Shaping a minibinder against a bacterial sulfite oxidase-like oxidoreductase

A tryptophan projecting from a helix is the landmark of this site on a bacterial sulfite oxidase-like oxidoreductase. Nearby lie a strand whose backbone is open to pairing, a second tryptophan, and loops bearing charged and aromatic side chains.

Target sequence: MDRNIPPGQQFIKQFPVRTAESEPTSIDPKTWTVKITGLVERPVTFGFDEIQAMDTVQVKGDFHCVETWSVPDNLWKGVKVKDLLDKVAIEEKAGYAMVKSWGGYDSDVDLEVLMSDETILAWERNGKPLEPEHGYPLRLIIPSRYAYKSVKWVIEIELMENDRPGYWEKRGYHRRADVWAEERFEK

The starting minibinder, 66 residues long: QPPEYLDDSKLYDDGEDKIYLVRYRGKYGYMVINRDGSKPVIFRADDLDVIKEYANNWIEYLKRRR

This is the structural model for those sequences.
Amino acid sequence: MDRNIPPGQQFIKQFPVRTAESEPTSIDPKTWTVKITGLVERPVTFGFDEIQAMDTVQVKGDFHCVETWSVPDNLWKGVKVKDLLDKVAIEEKAGYAMVKSWGGYDSDVDLEVLMSDETILAWERNGKPLEPEHGYPLRLIIPSRYAYKSVKWVIEIELMENDRPGYWEKRGYHRRADVWAEERFEK
Amino acid sequence: QPPEYLDDSKLYDDGEDKIYLVRYRGKYGYMVINRDGSKPVIFRADDLDVIKEYANNWIEYLKRRR
């Protein structure tokens, strides 16, 4: 099968675990929540059970690590982030979001990208629940961006007017991380 | 539990980034240590040759950029 691969990437057979952030010590799906905060008229909290009850989608998307690895042929099951954000009265001046993980990891995302059809909060990969070390119960998946944007263990999406850098972006990694433009570092 | 360095583990060191072969939580990996003191990043897999291939590709990118 012919398929495009982003510049400088190599497809691999395995789905490696990246261990840079604190993993939840226990996971209870019944109590897991995602908060929508920041530039909103009123903060909203969604339970994982509420999210799973929304219209689900399956998105086929390759997974691209900034360190040149790509995992092909993933079928991600979850909800579009757009569908969550459409339930919230977001202030007109919001242009970005900080997506935050349970353990303090975060990454900033353009609101347009976050609202795109490709962007989902996923709990399954290839027909099976995500492993905890891969982000169960909820992982942000953005196939067109390097994987440091795909925040594991999501607990909050904070709407912002101006971009503020997240964890890796503070450390020099590109704010947009577009895999097709090979945006690995800001400099 | 901390990563365990393998024999002859240092693959790369340019003063800014250092890369080591490790065993961590029952798997092989490469560990990147950045100059700015950020937490180590470890990519883990079952096959050491695969880990070496992953690390070498990133090392070649870093060398070209430098």
């Amino acid at each position: 099968m012919d398929r495009n691969i982003p510049p400088g990437q190599q497809f691999i057979k395995q789905f490696p675990v990246r261990t840079a952030e604190s993993e939840p010590t226990s996971i209870d799906p019944k109590t897991w929540t995602v908060k929508i905060t920041g530039l909103v008229e009123r903060p909203v909290t969604f339970g994982f059970d509420e999210i799973q009850a929304m219209d689900t989608v399956q998105v086929k998307g390759d997974f691209h690590c900034v360190e040149t690895w790509s995992v092909p042929d993933n079928l991600w099951k979850g909800v579009k982030v757009k569908d969550l954000l459409d339930k919230v009265a977001i202030e007109e001046k919001a242009g970005y979001a900080m997506v935050k993980s349970w353990g303090g990891y975060d990454s900033d995302v353009d609101l347009e990208v976050l609202m795109s059809d490709e962007t989902i909060l996923a709990w399954e990969r290839n027909g099976k629940p995500l492993e905890p070390e891969h982000g169960y119960p909820l992982r942000l998946i953005i196939p067109s961006r390097y994987a440091y944007k795909s925040v594991k263990w999501v607990i909050e999406i904070e709407l912002m007017e101006n971009d503020r850098p997240g964890y890796w972006e503070k450390r020099g990694y590109h704010r947009r991380a577009d895999v097709w433009a090979e945006e690995r570092f800001e400099k | 539990q901390p990563p365990e360095y393998l024999d002859d583990s240092k693959l790369y060191d340019d003063g800014e980034d250092k890369i080591y072969l490790v065993r961590y939580r029952g798997k092989y990996g490469y560990m990147v240590i950045n100059r700015d003191g950020s937490k180590p990043v470890i990519f883990r897999a079952d096959d050491l040759d695969v880990i070496k291939e992953y690390a070498n590709n990133w090392i070649e990118y870093l060398k070209r950029r430098r």

All structures and binding effects here are computed predictions, not experimental measurements.

The binder's fourth strand pairs with the target, with backbone hydrogen bonds from binder I42 and R44 to target T19 and V17. The binder's helix lays Y54, W58 and Y61 across the neighboring surface. Each mutant is made from the running best, initially this starting design, and compared with it.

The mutant N34->R/F43->T is predicted to bind far more tightly. On the third strand, N34 only grazes target W168, the landmark tryptophan, whereas arginine lies against it and hydrogen bonds to target Y173 and the backbone of target R171. On the fourth strand, F43 rests on target R18, C65 and E67; threonine instead meets target P16, R18 and W69 and hydrogen bonds to R18. Either edit could account for the gain, and both are carried forward.

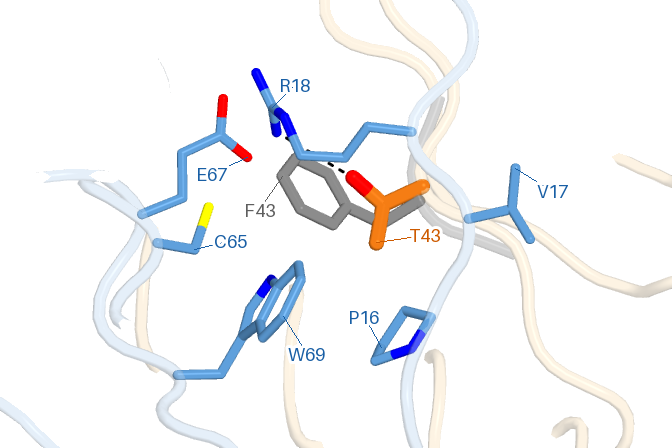
The F43->T edit, with the old side chain gray, the new one orange, and target residues including P16, R18, E67 and W69 blue. Throughout, dashed lines are the polar contacts of just the one model drawn; the text follows the consensus of the predictions, so the two can differ.

With D36->V, predicted binding is essentially unchanged. The loop aspartate leans on target R171, which valine hardly reaches, and binder E53 gains a hydrogen bond to target Q10. The loop contact seems dispensable, but the running best keeps D36.

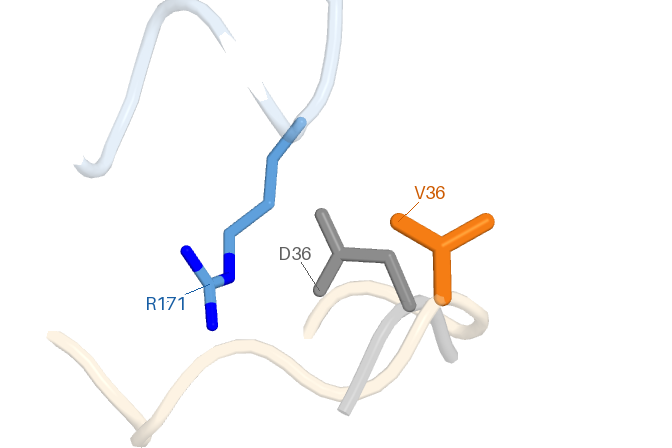
The D36->V edit beside target R171.

The pair V41->I/W58->F is predicted to diminish binding greatly. At strand position 41, isoleucine keeps valine's contact with target W168 but loses target A20. In the helix, W58 spans target E67, T68 and F185, while the smaller phenylalanine reaches only E67. Binder R34, D36 and S38 also lose packing. Poorer coverage is a plausible cause, though the blame cannot be divided between the edits.

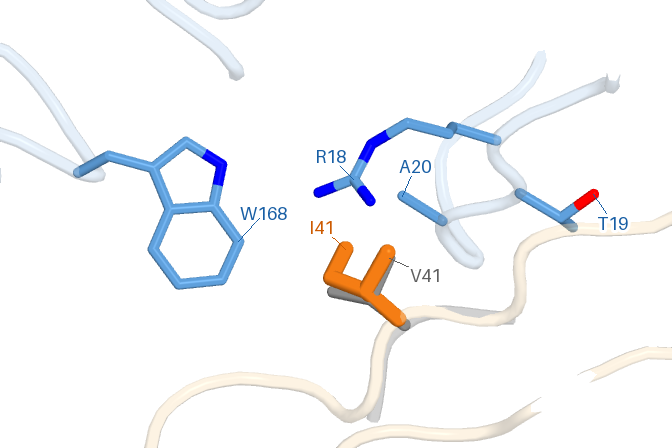
The V41->I edit among target R18, T19, A20 and W168.

Predicted binding is weaker for Y30->K. This third-strand tyrosine hydrogen bonds to target E67, and lysine forms a salt bridge there instead, while binder T43 loses its hydrogen bond to target R18. A complementary charge on a flexible chain appears to be a poor substitute for a hydroxyl held on a rigid ring.

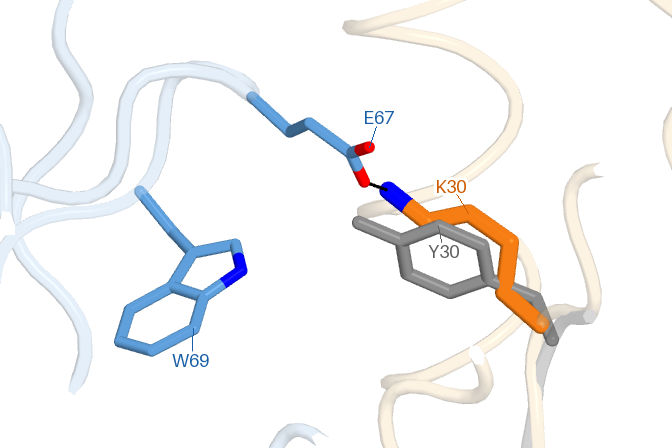
The Y30->K edit near target E67 and W69.

The mutant I42->T/W58->N underperforms in silico by a wide margin. Threonine preserves the backbone pairing with target T19. Asparagine at 58 touches target E67 but gives up target T68 and F185. Both replacements of W58 thus shed the same contacts, which suggests that the broad indole ring matters, although neither is tested alone.

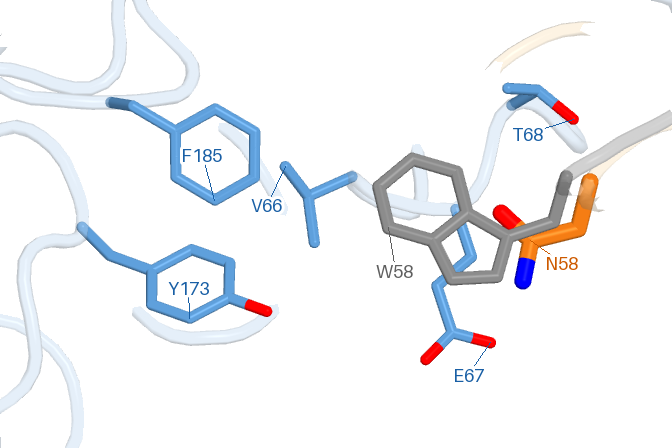
The W58->N edit with target V66, E67, T68, Y173 and F185.

The edit D17->F is predicted to boost binding. Aspartate on the second strand has no lasting contact with the target, whereas phenylalanine settles against target F185. Binder Y61 also gains contact with target T68, while binder R34 loses its hydrogen bond to target Y173. Enclosing the nonpolar ring of F185 more fully probably explains the benefit. F17 joins the running best.

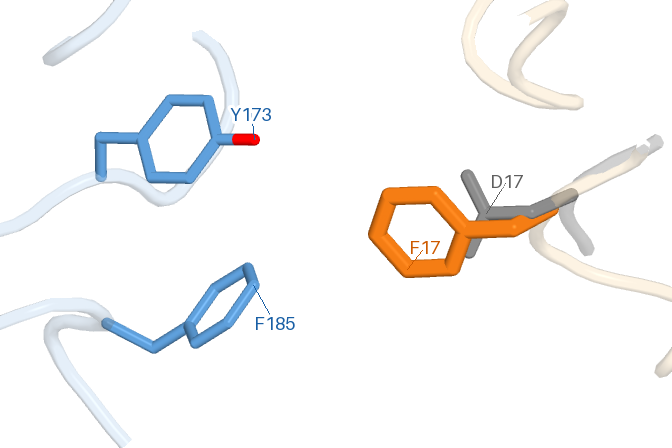
The D17->F edit beside target Y173 and F185.

With Y30->F, predicted binding is reduced. The ring still rests on target E67, but the tyrosine's hydrogen bonds to target E67 and W69 vanish, and binder T43 loses its hold on target R18. Since only a hydroxyl is removed, that group seems to help organize this polar patch.

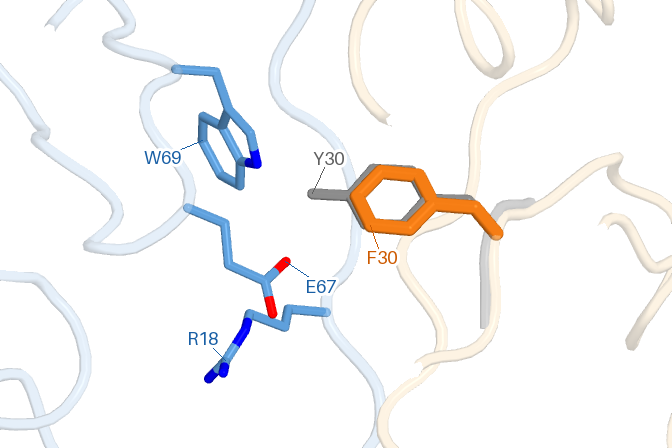
The Y30->F edit with target R18, E67 and W69.

The mutant V32->I performs about the same in silico. Either side chain at this third-strand position only brushes target E67, so the extra carbon finds little to do. Binder R34 and Y61 lose packing against target W168 and T68, respectively, at no evident cost. V32 stays.

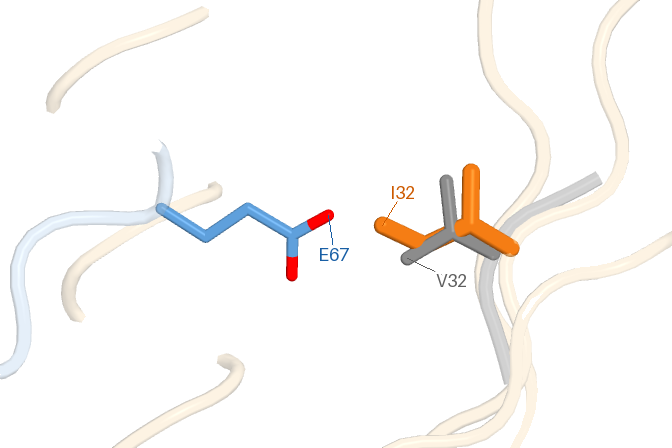
The V32->I edit near target E67.

The mutant T43->I is predicted to bind more weakly. Isoleucine fits against target P16, R18 and W69 as threonine does, but cannot hydrogen bond to R18. Elsewhere, binder D36 leaves target R171 and binder R34 regains its bond to target Y173. Both side chains are beta-branched, so threonine's advantage likely lies in its hydroxyl or its smaller size.

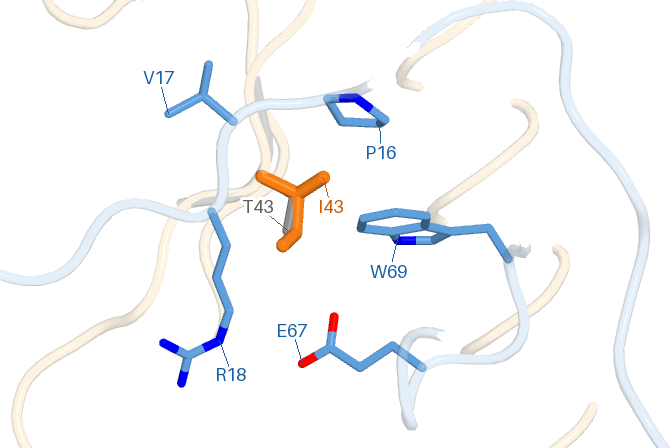
The T43->I edit among target P16, R18 and W69.

Predicted binding is also reduced by I42->W. The backbone hydrogen bond to target T19 survives and the indole adds packing on that residue, while binder Y61 loses contact with target F185. The bulk may shift how the binder sits, a reminder that a local gain can accompany a loss elsewhere.

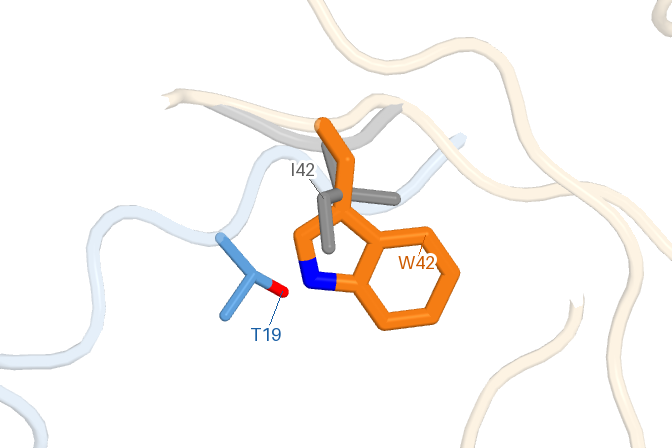
The I42->W edit beside target T19.

The pair L11->K/Y30->F underperforms in silico. Position 11, on the first strand, makes no sustained target contact as leucine or lysine. Phenylalanine again forfeits the hydrogen bonds to target E67 and W69, and binder T43 again loses its bond to target R18. Given its effect alone, Y30->F may be explanation enough.

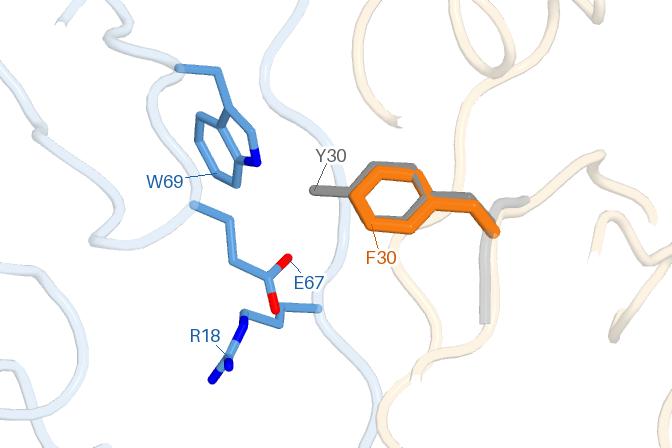
The Y30->F edit near target R18, E67 and W69.

With V50->D, predicted binding is improved. Valine in the binder's helix scarcely meets target Q14, whereas aspartate hydrogen bonds to it, and binder D46 adds a backbone hydrogen bond to the same residue. A glutamine amide plausibly prefers a polar partner to a hydrocarbon. D50 is carried forward.

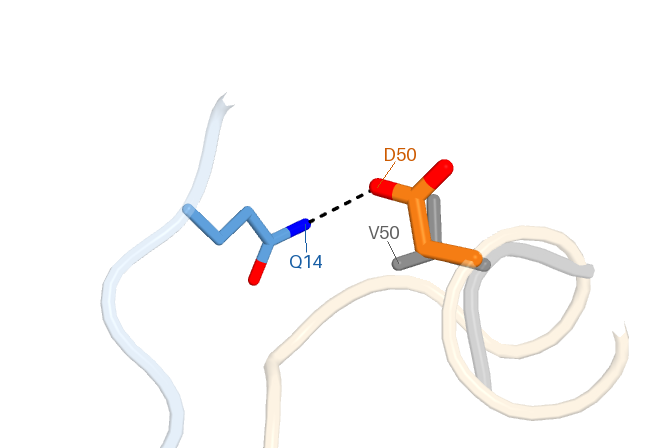
The V50->D edit beside target Q14.

The edit F17->M leaves predicted binding about level. Methionine only skims target Y173 and F185, where phenylalanine sits against F185, but binder R34 now packs against and hydrogen bonds to Y173. These changes may offset each other. F17 remains.

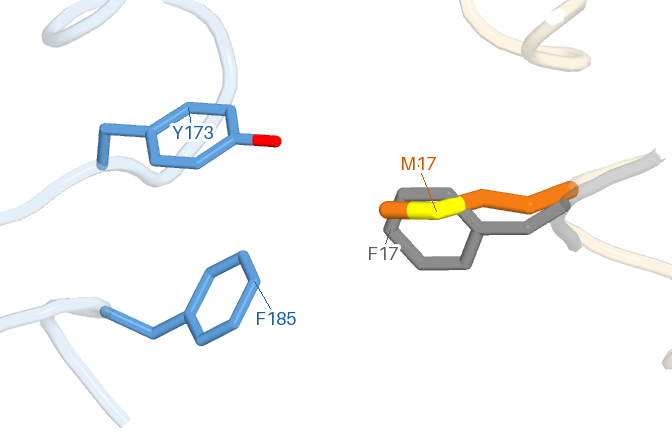
The F17->M edit near target Y173 and F185.

The mutant R44->A/D50->E is predicted to bind about as tightly as the running best. Alanine keeps the backbone bond to target V17 but loses arginine's packing there, its hydrogen bond to target T19 and its salt bridge with target E133. Binder K27 takes over that salt bridge, while glutamate at 50 keeps the bond to target Q14 and adds packing. Compensation may therefore conceal a cost. Neither edit is kept.

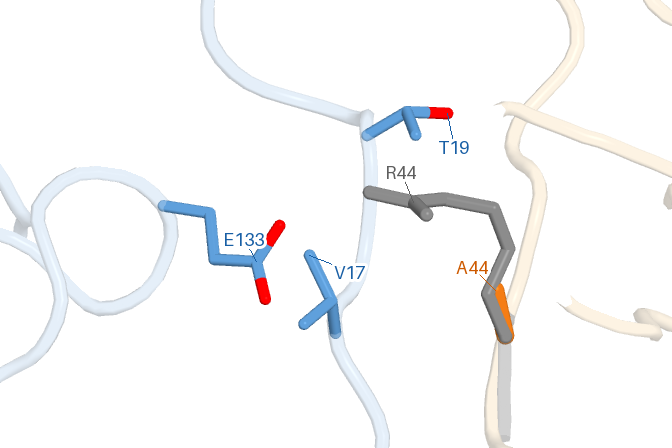
The R44->A edit with target V17, T19 and E133.

For F17->R/K27->S, predicted binding is little changed. Arginine lies against target F185 as phenylalanine does and adds a hydrogen bond to target Y173, so a long side chain can apparently stand in for the ring. Third-strand position 27 has no steady target contact before or after. The running best is retained.

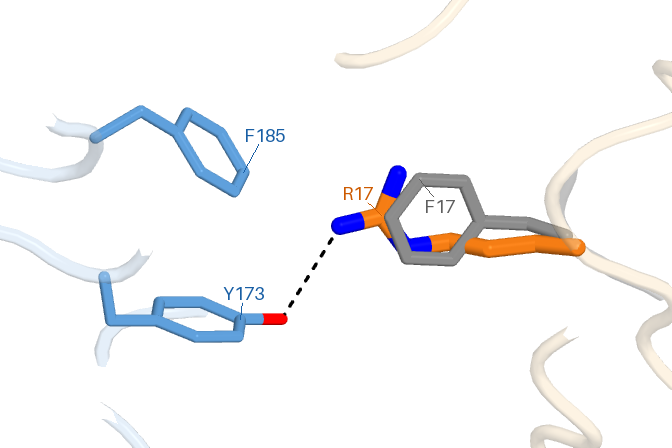
The F17->R edit beside target Y173 and F185.

The best design overall carries D17->F/N34->R/F43->T/V50->D. It is predicted to bind far more tightly than the start, and its interface is modelled with confidence.

Final sequence: QPPEYLDDSKLYDDGEFKIYLVRYRGKYGYMVIRRDGSKPVITRADDLDDIKEYANNWIEYLKRRR

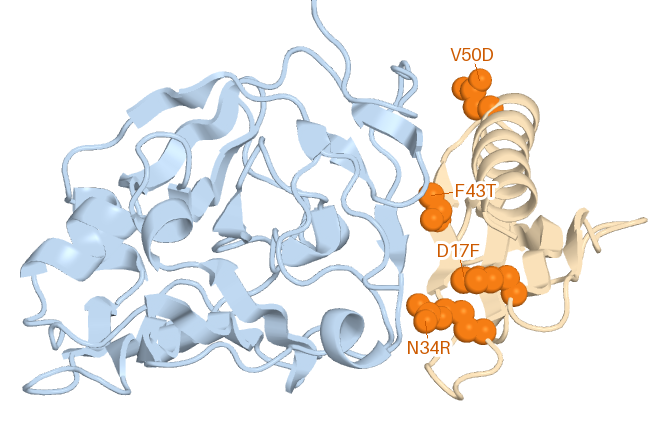
The whole final complex, with the target pale blue, the binder pale orange, and side chains that differ from the start as orange spheres.

For this target, the predictions favor a binder strand paired through positions 42 and 44 with target T19 and V17, flanked by well-placed polar groups. These are tyrosine at 30 for target E67 and W69, threonine at 43 for target R18, and an acidic residue at 50 for target Q14. Arginine at 34 suits target W168 and R171, though its contribution is never isolated. Around target F185, they favor large side chains: W58 and Y61 in the binder's helix, and phenylalanine at 17, where methionine or arginine appears to serve about as well.

The edits tried at binder positions 32 and 36 make little difference. The predictions argue against removing the hydroxyl at 30 or 43, placing tryptophan at 42 and, on the evidence of paired edits only, shrinking W58.